Target, an RHS repeat protein from an unclassified Halomonas (possibly a single domain of it): MLNILGREERYHFVGSGPGRRWTAHTRADGSRIESRYDRAGLKVATVDPLGHETLIERDDHGQVIAQTGPDGTRWAIERDALGQPVSIEGPENQRWQITRNDLGHPLAVTGPEGTTAFAYDNADLPYHPTTVTDAVGATHQRE

Starting minibinder, 75 residues: QNRFNNWPSSIIFIFFAEIIKEFIDVYKEYVEDSPELRELAKKFQEMEESGDADPEEVFKLFKKMLQEIIEAVNQ

Co-folded model of the target and the binder:
Amino acid sequence: MLNILGREERYHFVGSGPGRRWTAHTRADGSRIESRYDRAGLKVATVDPLGHETLIERDDHGQVIAQTGPDGTRWAIERDALGQPVSIEGPENQRWQITRNDLGHPLAVTGPEGTTAFAYDNADLPYHPTTVTDAVGATHQRE
Amino acid sequence: QNRFNNWPSSIIFIFFAEIIKEFIDVYKEYVEDSPELRELAKKFQEMEESGDADPEEVFKLFKKMLQEIIEAVNQ
Repeated sequence: MLNILGREERYHFVGSGPGRRWTAHTRADGSRIESRYDRAGLKVATVDPLGHETLIERDDHGQVIAQTGPDGTRWAIERDALGQPVSIEGPENQRWQITRNDLGHPLAVTGPEGTTAFAYDNADLPYHPTTVTDAVGATHQRE
Repeated sequence: QNRFNNWPSSIIFIFFAEIIKEFIDVYKEYVEDSPELRELAKKFQEMEESGDADPEEVFKLFKKMLQEIIEAVNQ
């Protein structure tokens, strides 16, 4: 019986011992996907069955900061000093941004279609929103 | 064997998954058992596993998950 993918998958080992990395596997339909890993075991490239390569860039902590597709199209993540994502940007002005207050709590998420924002007005409950404004500008406030 | 560990990861899914996890962690007492958010997270994972999801569809699903979190906080 077919699984959710409908195919058996196989792996090829590269190297031996602690530095071992996967470089290719064959799907049940005979198509081949190749992946390359860094020394920490984190994926840094893939090649689809048609030979199309995608590259993954990582920072010194192993976190993903960019991906470049086969056509050269690049998506990039900006991260703050704590490594938290603050934006992702791609082609055609595609940008999503998250802002945070000084405590690191989510303040707003802004994309091409609008902004969703939280307010933290109650000093007694600094981690709970007191005013929530959704992407269409409606404000919901508790009494 | 885990059949999902060999498909490509998309940076778009990574970005939105990290943010959604942060929101869930911040508001977990409101959303921990939300069936609506759980179903959206399943759809998000299925879209990632397909390997060919349109970035705009990923953005739409992310926005819906965020709206569910906001609604749970305001219940």

All structures and binding outcomes here are computed predictions, and none has been tested experimentally.

## Design 1

The reference, meaning the best binder so far, begins as the starting sequence. In its first helix, Glu18 forms a salt bridge with target Arg79, while Tyr27 hydrogen-bonds to target Tyr120 and rests on Pro129. Would Glu18→Ile with Tyr27→Gly make the binder better?

Result: Probably not; it looks worse. The binder shifts, Ile18 meets target Pro85, and Gly27 makes no lasting contact. Losing either polar link could be responsible, as could glycine's tendency to loosen a helix.

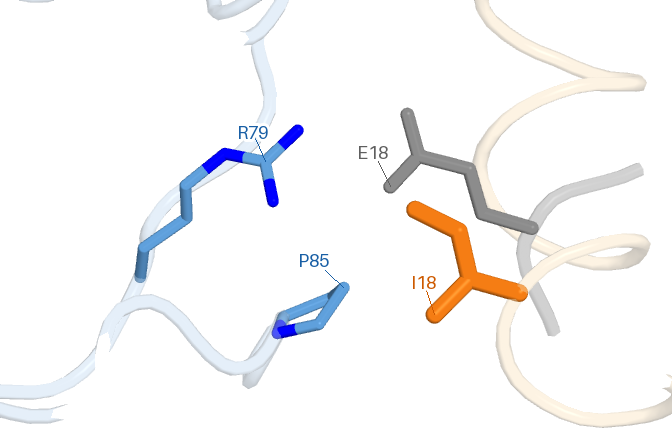
Glu18→Ile beside target Arg79 and Pro85, with the old side chain gray, the new one orange and target residues blue. In every panel, a dashed line is a polar contact in that particular model; only those that persist from model to model count as bonds in the text.

## Design 2

Binder Phe15 lies against target Ile77, Pro85, Ser87, Ile88 and Trp96. How would you characterise the binding outcome of Phe15→Tyr?

Result: Severely impaired predicted binding, with no reliable placement on the target. The added hydroxyl is probably costly to bury in this largely nonpolar patch.

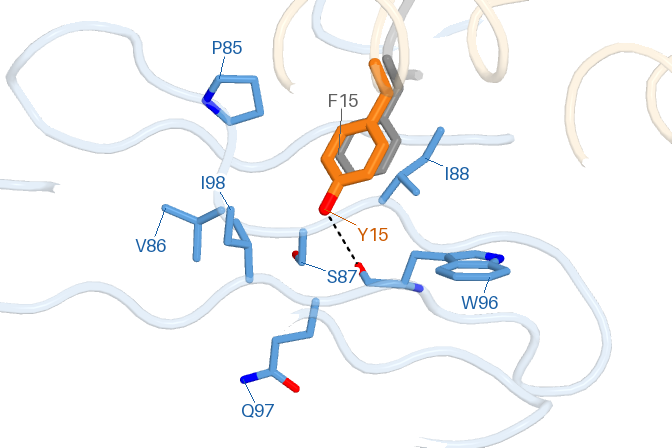
Phe15→Tyr with target Pro85, Ile88, Trp96 and Ile98.

## Design 3

Next door, binder Phe16 leans on target Trp96. Does Phe16→Tyr undermine what the reference already does well?

Result: Yes, badly, in the prediction. No trustworthy arrangement emerges, so contacts cannot explain the loss, though this position may also lack room or a partner for a hydroxyl.

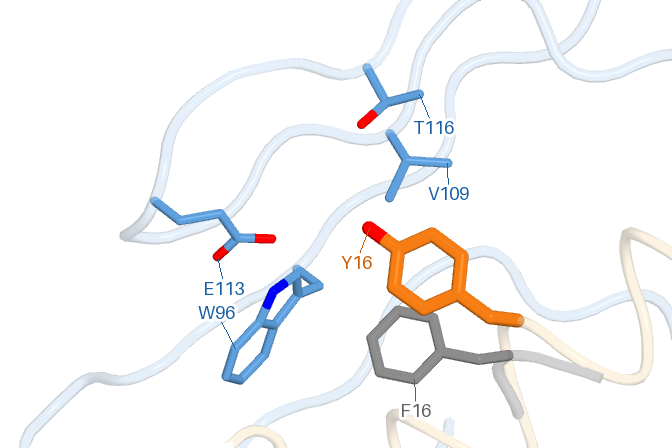
Phe16→Tyr with target Trp96, Val109, Glu113 and Thr116.

## Design 4

Binder Ser10, in a loop, only grazes target Gln67, and Lys63, in the third helix, pairs with target Glu113. What's the binding verdict on Ser10→Ala with Lys63→Phe?

Result: Unfavorable, with weaker binding expected. Ala10 stays peripheral, while Phe63 trades the salt bridge for contact with target Thr116, Val132 and Asp134. The binder moves and loses Ile11's backbone hydrogen bond to target Gln67. The bulky ring may force that move, but neither swap is tested alone.

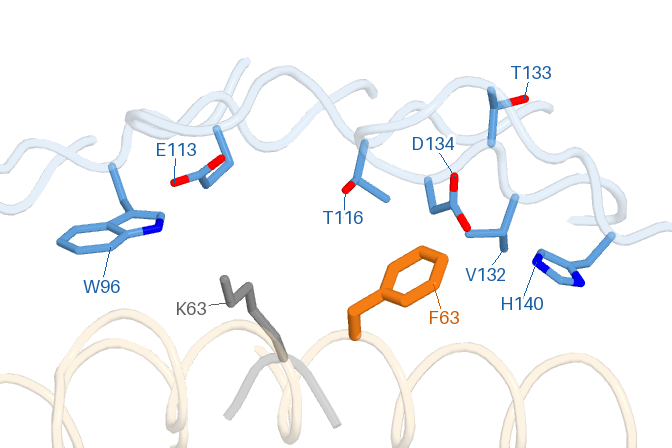
Lys63→Phe with target Glu113, Thr116, Val132 and Asp134.

## Design 5

Binder Ile11 nestles among target Val64, Ala66, Gln67, Trp75, Ile77 and Ile88, and Phe16 touches target Trp96. Does Ile11→Gln with Phe16→Met weaken or strengthen the modelled association?

Result: It greatly weakens it, leaving the binder's position uncertain. A polar amide among greasy side chains is a plausible cause, as is the missing ring at 16.

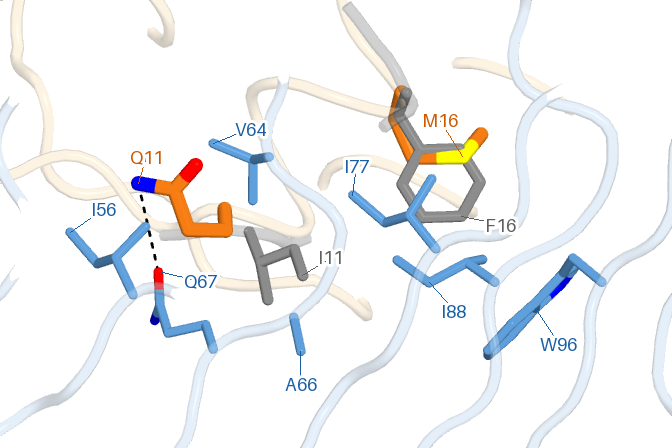
Ile11→Gln and Phe16→Met with target Val64, Ile77, Ile88 and Trp96.

## Design 6

Binder Phe15 occupies the patch between target Ile77 and Trp96, and Leu66 touches target Thr116. Were the binder to carry Phe15→Leu and Leu66→Phe, how would it fare?

Result: Likely far worse than the reference, with no dependable model of the complex. Leucine may underfill the patch, or Phe66 may crowd its surroundings.

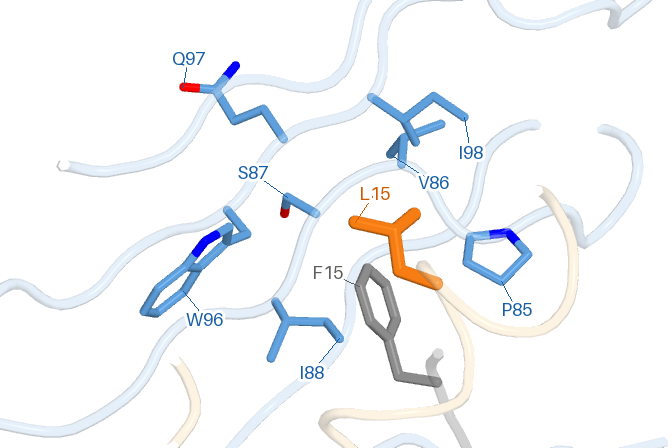
Phe15→Leu with target Pro85, Ile88, Trp96 and Ile98.

## Design 7

Binder Phe15's ring spans target Ile77, Pro85, Ser87, Ile88 and Trp96. Would Phe15→Trp make the binder better?

Result: Probably not; it looks worse. Trp15 reaches target Val86, Gln97 and Ile98 but leaves Ile77. The binder shifts, and its Ile11 loses both target Val64 and the hydrogen bond to Gln67. The larger ring seems to fit only by unseating its neighbors.

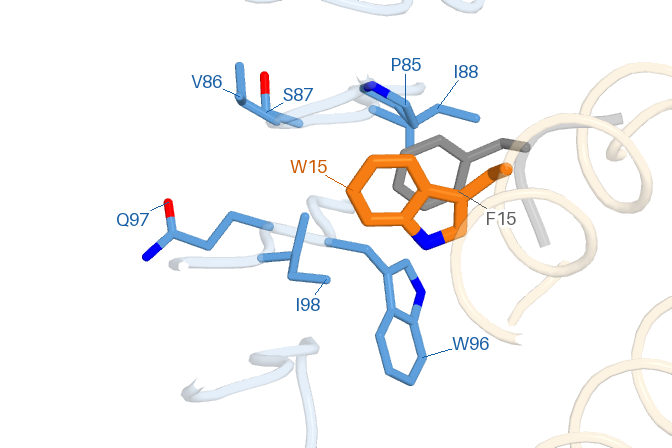
Phe15→Trp with target Pro85, Val86, Ile88, Trp96 and Ile98.

## Design 8

In the binder's third helix, Phe59 sits against target Trp96. How would you characterise the binding outcome of Phe59→Arg?

Result: Improved predicted binding, and this becomes the reference. Arg59 only brushes Trp96, but the binder resettles, bringing its Glu29 against target His128, Tyr30 against Pro129 and Ile70 against Asp134. The benefit may come from this new seating more than from arginine's own contact.

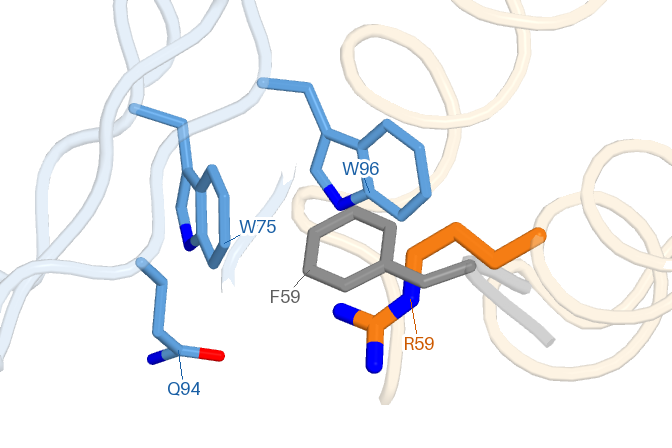
Phe59→Arg with target Trp75, Gln94 and Trp96.

## Design 9

Binder Lys63 now touches target Trp96 as well as pairing with Glu113, and Ile70 meets target Thr116, Val132 and Asp134. Does Lys63→Glu with Ile70→Ala undermine what the reference does well?

Result: No, it is predicted to build on it, and both swaps join Arg59 in the reference. Glu63 keeps Trp96 without the salt bridge, Ala70 touches target Val132 and His140, and binder Val73 reaches target Gln141. A smaller side chain may let the helix end lie closer, although the credit cannot be divided between the swaps.

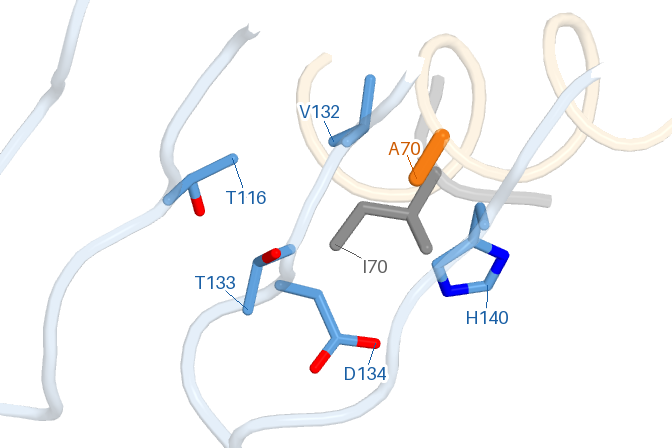
Ile70→Ala with target Thr116, Val132, Asp134 and His140.

## Design 10

Binder Ala70 rests on target Val132 and His140. What's the binding verdict on Ala70→Val?

Result: Strongly unfavorable, with much weaker binding expected. Val70 keeps Val132 but exchanges His140 for Pro129, and the displaced binder loses its Glu29 hydrogen bond to target His128. A branched side chain may disturb the present fit, though size alone is an incomplete explanation, since earlier references accommodate isoleucine.

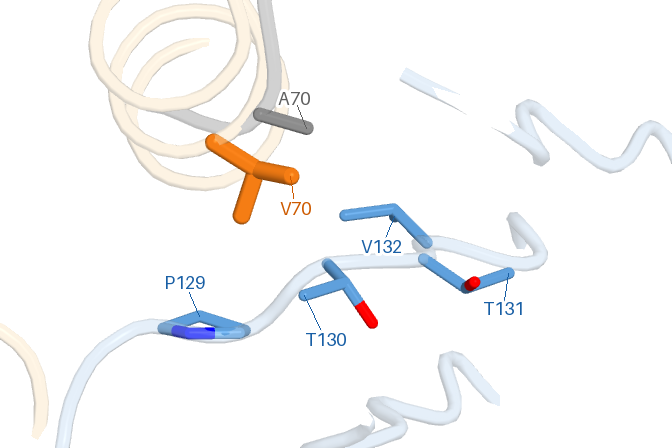
Ala70→Val with target Pro129 to Val132, the old binder overlaid on the new pose.

## Design 11

Binder Val26 skims target His105, Pro106 and Tyr127. Does Val26→Leu weaken or strengthen the modelled association?

Result: It does neither, and the reference stands. Leu26 sits more firmly on His105 and Pro106, but extra contact with this target loop apparently adds little.

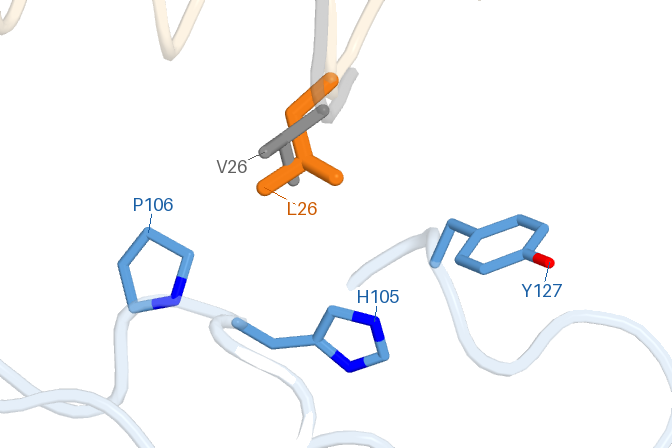
Val26→Leu with target His105, Pro106 and Tyr127.

## Design 12

Binder Ser10 makes only glancing contact with target Gln67. Were the binder to carry Ser10→Asn, how would it fare?

Result: Likely on par with the reference, which keeps serine. Asn10 is just as marginal, and a new hydrogen bond from binder Asn74 to the backbone of target Gln141 brings no evident gain.

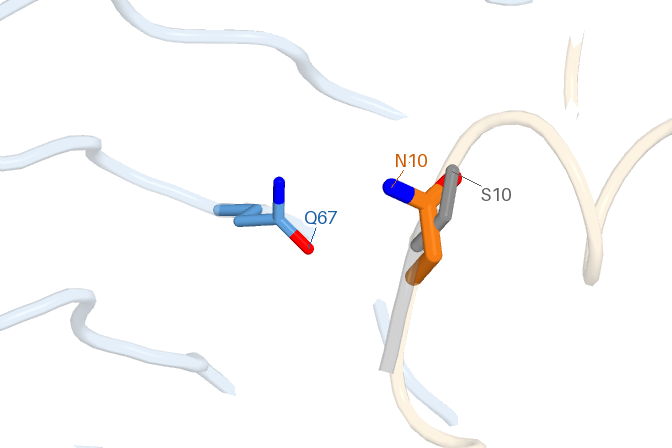
Ser10→Asn with target Gln67.

## Design 13

Binder Pro8 now has no persistent target contact, while Ile11 lies against target Val64, Ala66, Gln67, Trp75 and Ile77. Would Pro8→Gly with Ile11→Met make the binder better?

Result: Probably not; it looks far worse. Gly8 remains free, and Met11 keeps the same neighbors but loses the backbone hydrogen bond to Gln67. The binder shifts, breaking the bond from its Tyr30 to the backbone of target Pro129. Both swaps add flexibility, which may loosen this end of the interface.

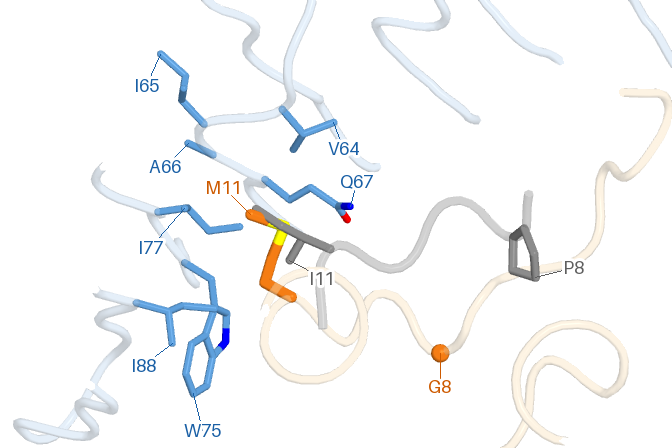
Ile11→Met and Pro8→Gly with target Val64, Ala66, Gln67, Trp75 and Ile77.

## Design 14

Asn5, in the binder's opening loop, has no regular partner on the target. How would you characterise the binding outcome of Asn5→Asp?

Result: Unchanged predicted binding, so the swap is not kept. Asp5 just reaches target Lys43, probably too loosely for the opposite charges to matter.

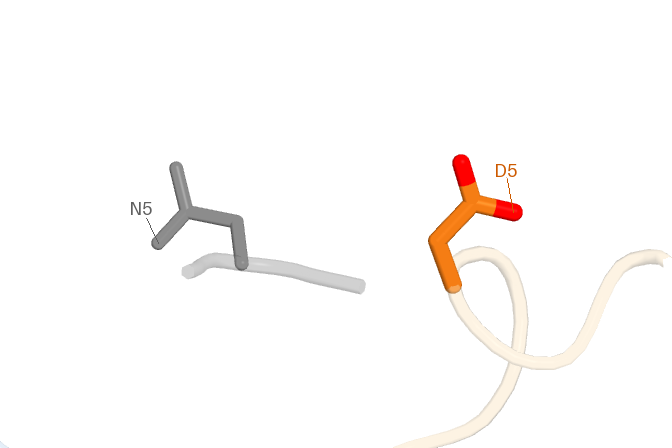
Asn5→Asp, the old binder overlaid on the new pose, with no target residue near enough to draw.

## Design 15

Binder Ile11 sits in the patch around target Val64 and Ile77, and Ile12 touches target Trp75. Does Ile11→Met with Ile12→Leu undermine what the reference does well?

Result: Yes, it is predicted to undermine it. Met11 adds target Ile65 and Ala76, and Leu12 adds Trp96, but the hydrogen bonds from binder position 11 to Gln67 and from Tyr30 to Pro129 disappear. Both Met11 designs lose these bonds, which casts suspicion on methionine without isolating it.

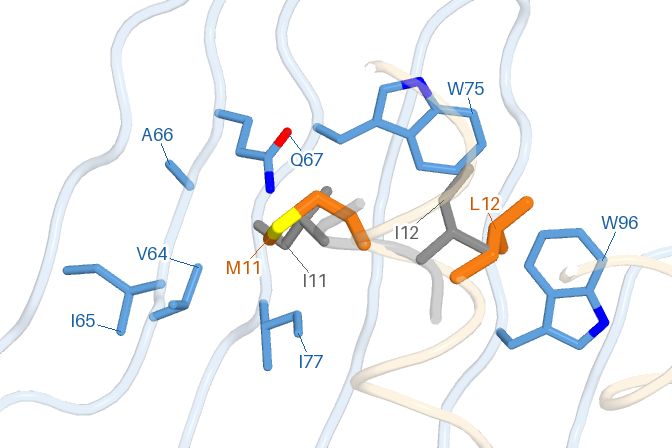
Ile11→Met and Ile12→Leu with target Val64, Gln67, Trp75, Ile77 and Trp96.

## Design 16

Binder Phe23 covers target Pro106 and Val109, and Glu63 touches target Trp96. What's the binding verdict on Phe23→Leu with Glu63→Arg?

Result: Unfavorable, with weaker binding expected. Leu23 retains only Pro106, and Arg63 moves to target Thr116. Binder Tyr27 and Glu29 lose their hydrogen bonds to target Tyr120 and His128. The smaller side chain at 23 may support this region less well, but the charge reversal could also contribute.

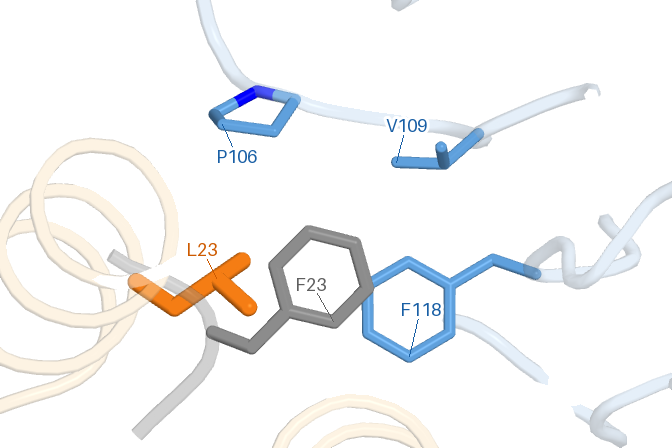
Phe23→Leu with target Pro106, Val109 and Phe118.

## Design 17

Binder Phe15 still contacts target Ile77, Pro85, Ser87, Ile88 and Trp96. Does Phe15→Leu alone weaken or strengthen the modelled association?

Result: It weakens it sharply. Leu15 slides toward target Val64 and Trp75, keeping only Ile77, while binder Ile11 loses Val64, Ala66 and its hydrogen bond to Gln67. Together with the tyrosine and tryptophan results, this suggests the site needs phenylalanine's particular size and nonpolar face.

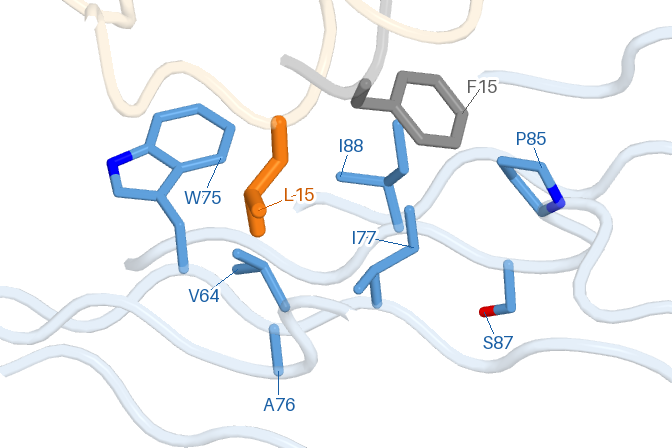
Phe15→Leu with target Val64, Trp75, Ile77, Pro85 and Ile88.

## Design 18

Binder Glu29 lies against target His128 and hydrogen-bonds to it. Were the binder to carry Glu29→Asn, how would it fare?

Result: Likely level with the reference, which keeps glutamate. Asn29 preserves both interactions, suggesting that the histidine needs a hydrogen-bond partner but not a negative charge.

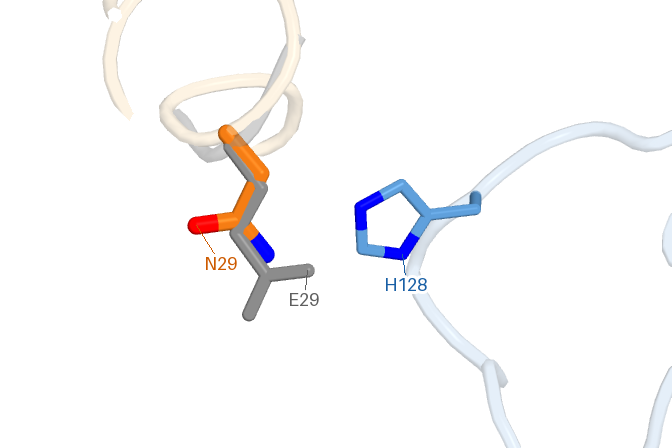
Glu29→Asn with target His128.

## Design 19

Binder Glu71 lies at the very edge of target His140. Would Glu71→Leu make the binder better?

Result: Probably not; it looks unchanged, and the swap is dropped. Leu71 is equally peripheral, so its nonpolar surface probably buries little.

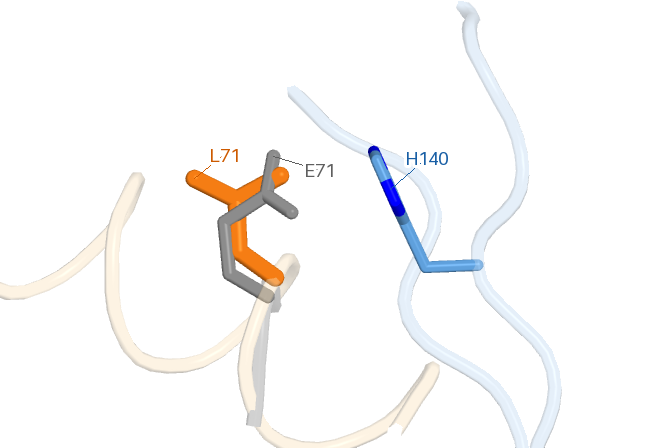
Glu71→Leu with target His140.

## What the target wants

The best binder overall is Design 9, carrying Phe59→Arg, Lys63→Glu and Ile70→Ala. It is predicted to bind far better than the starting sequence, with a confidently modelled interface.

Final sequence: QNRFNNWPSSIIFIFFAEIIKEFIDVYKEYVEDSPELRELAKKFQEMEESGDADPEEVRKLFEKMLQEIAEAVNQ

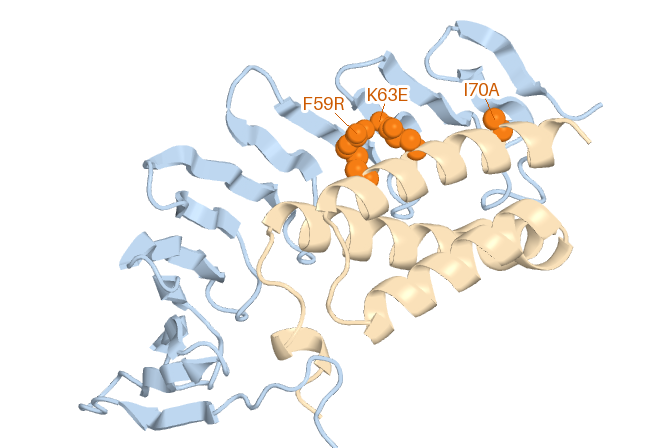
The final complex, with the target pale blue, the binder pale orange and side chains that differ from the start as orange spheres.

The predictions favor a nonpolar core on the binder's first helix, laid across the target's strands from Val64 to Trp96. Phe15 is the most clearly demanding position, and Phe16 rejects an added hydroxyl. Ile11 and Phe23 also look worth keeping, although they are changed only in paired swaps. Further along, the favored designs retain polar links from binder Glu18 to target Arg79, Glu22 to Arg100 (never varied), Tyr27 to Tyr120, and glutamate or asparagine at 29 to His128.

On the third helix, the predictions favor arginine over phenylalanine at 59, and glutamate at 63 together with a small alanine at 70. Binder positions 5, 10, 26 and 71 are indifferent to the single swaps tried. They argue against hydroxyls on the core rings, a larger or smaller side chain at 15, valine at 70, and extra contacts that come at the cost of the binder's overall seating.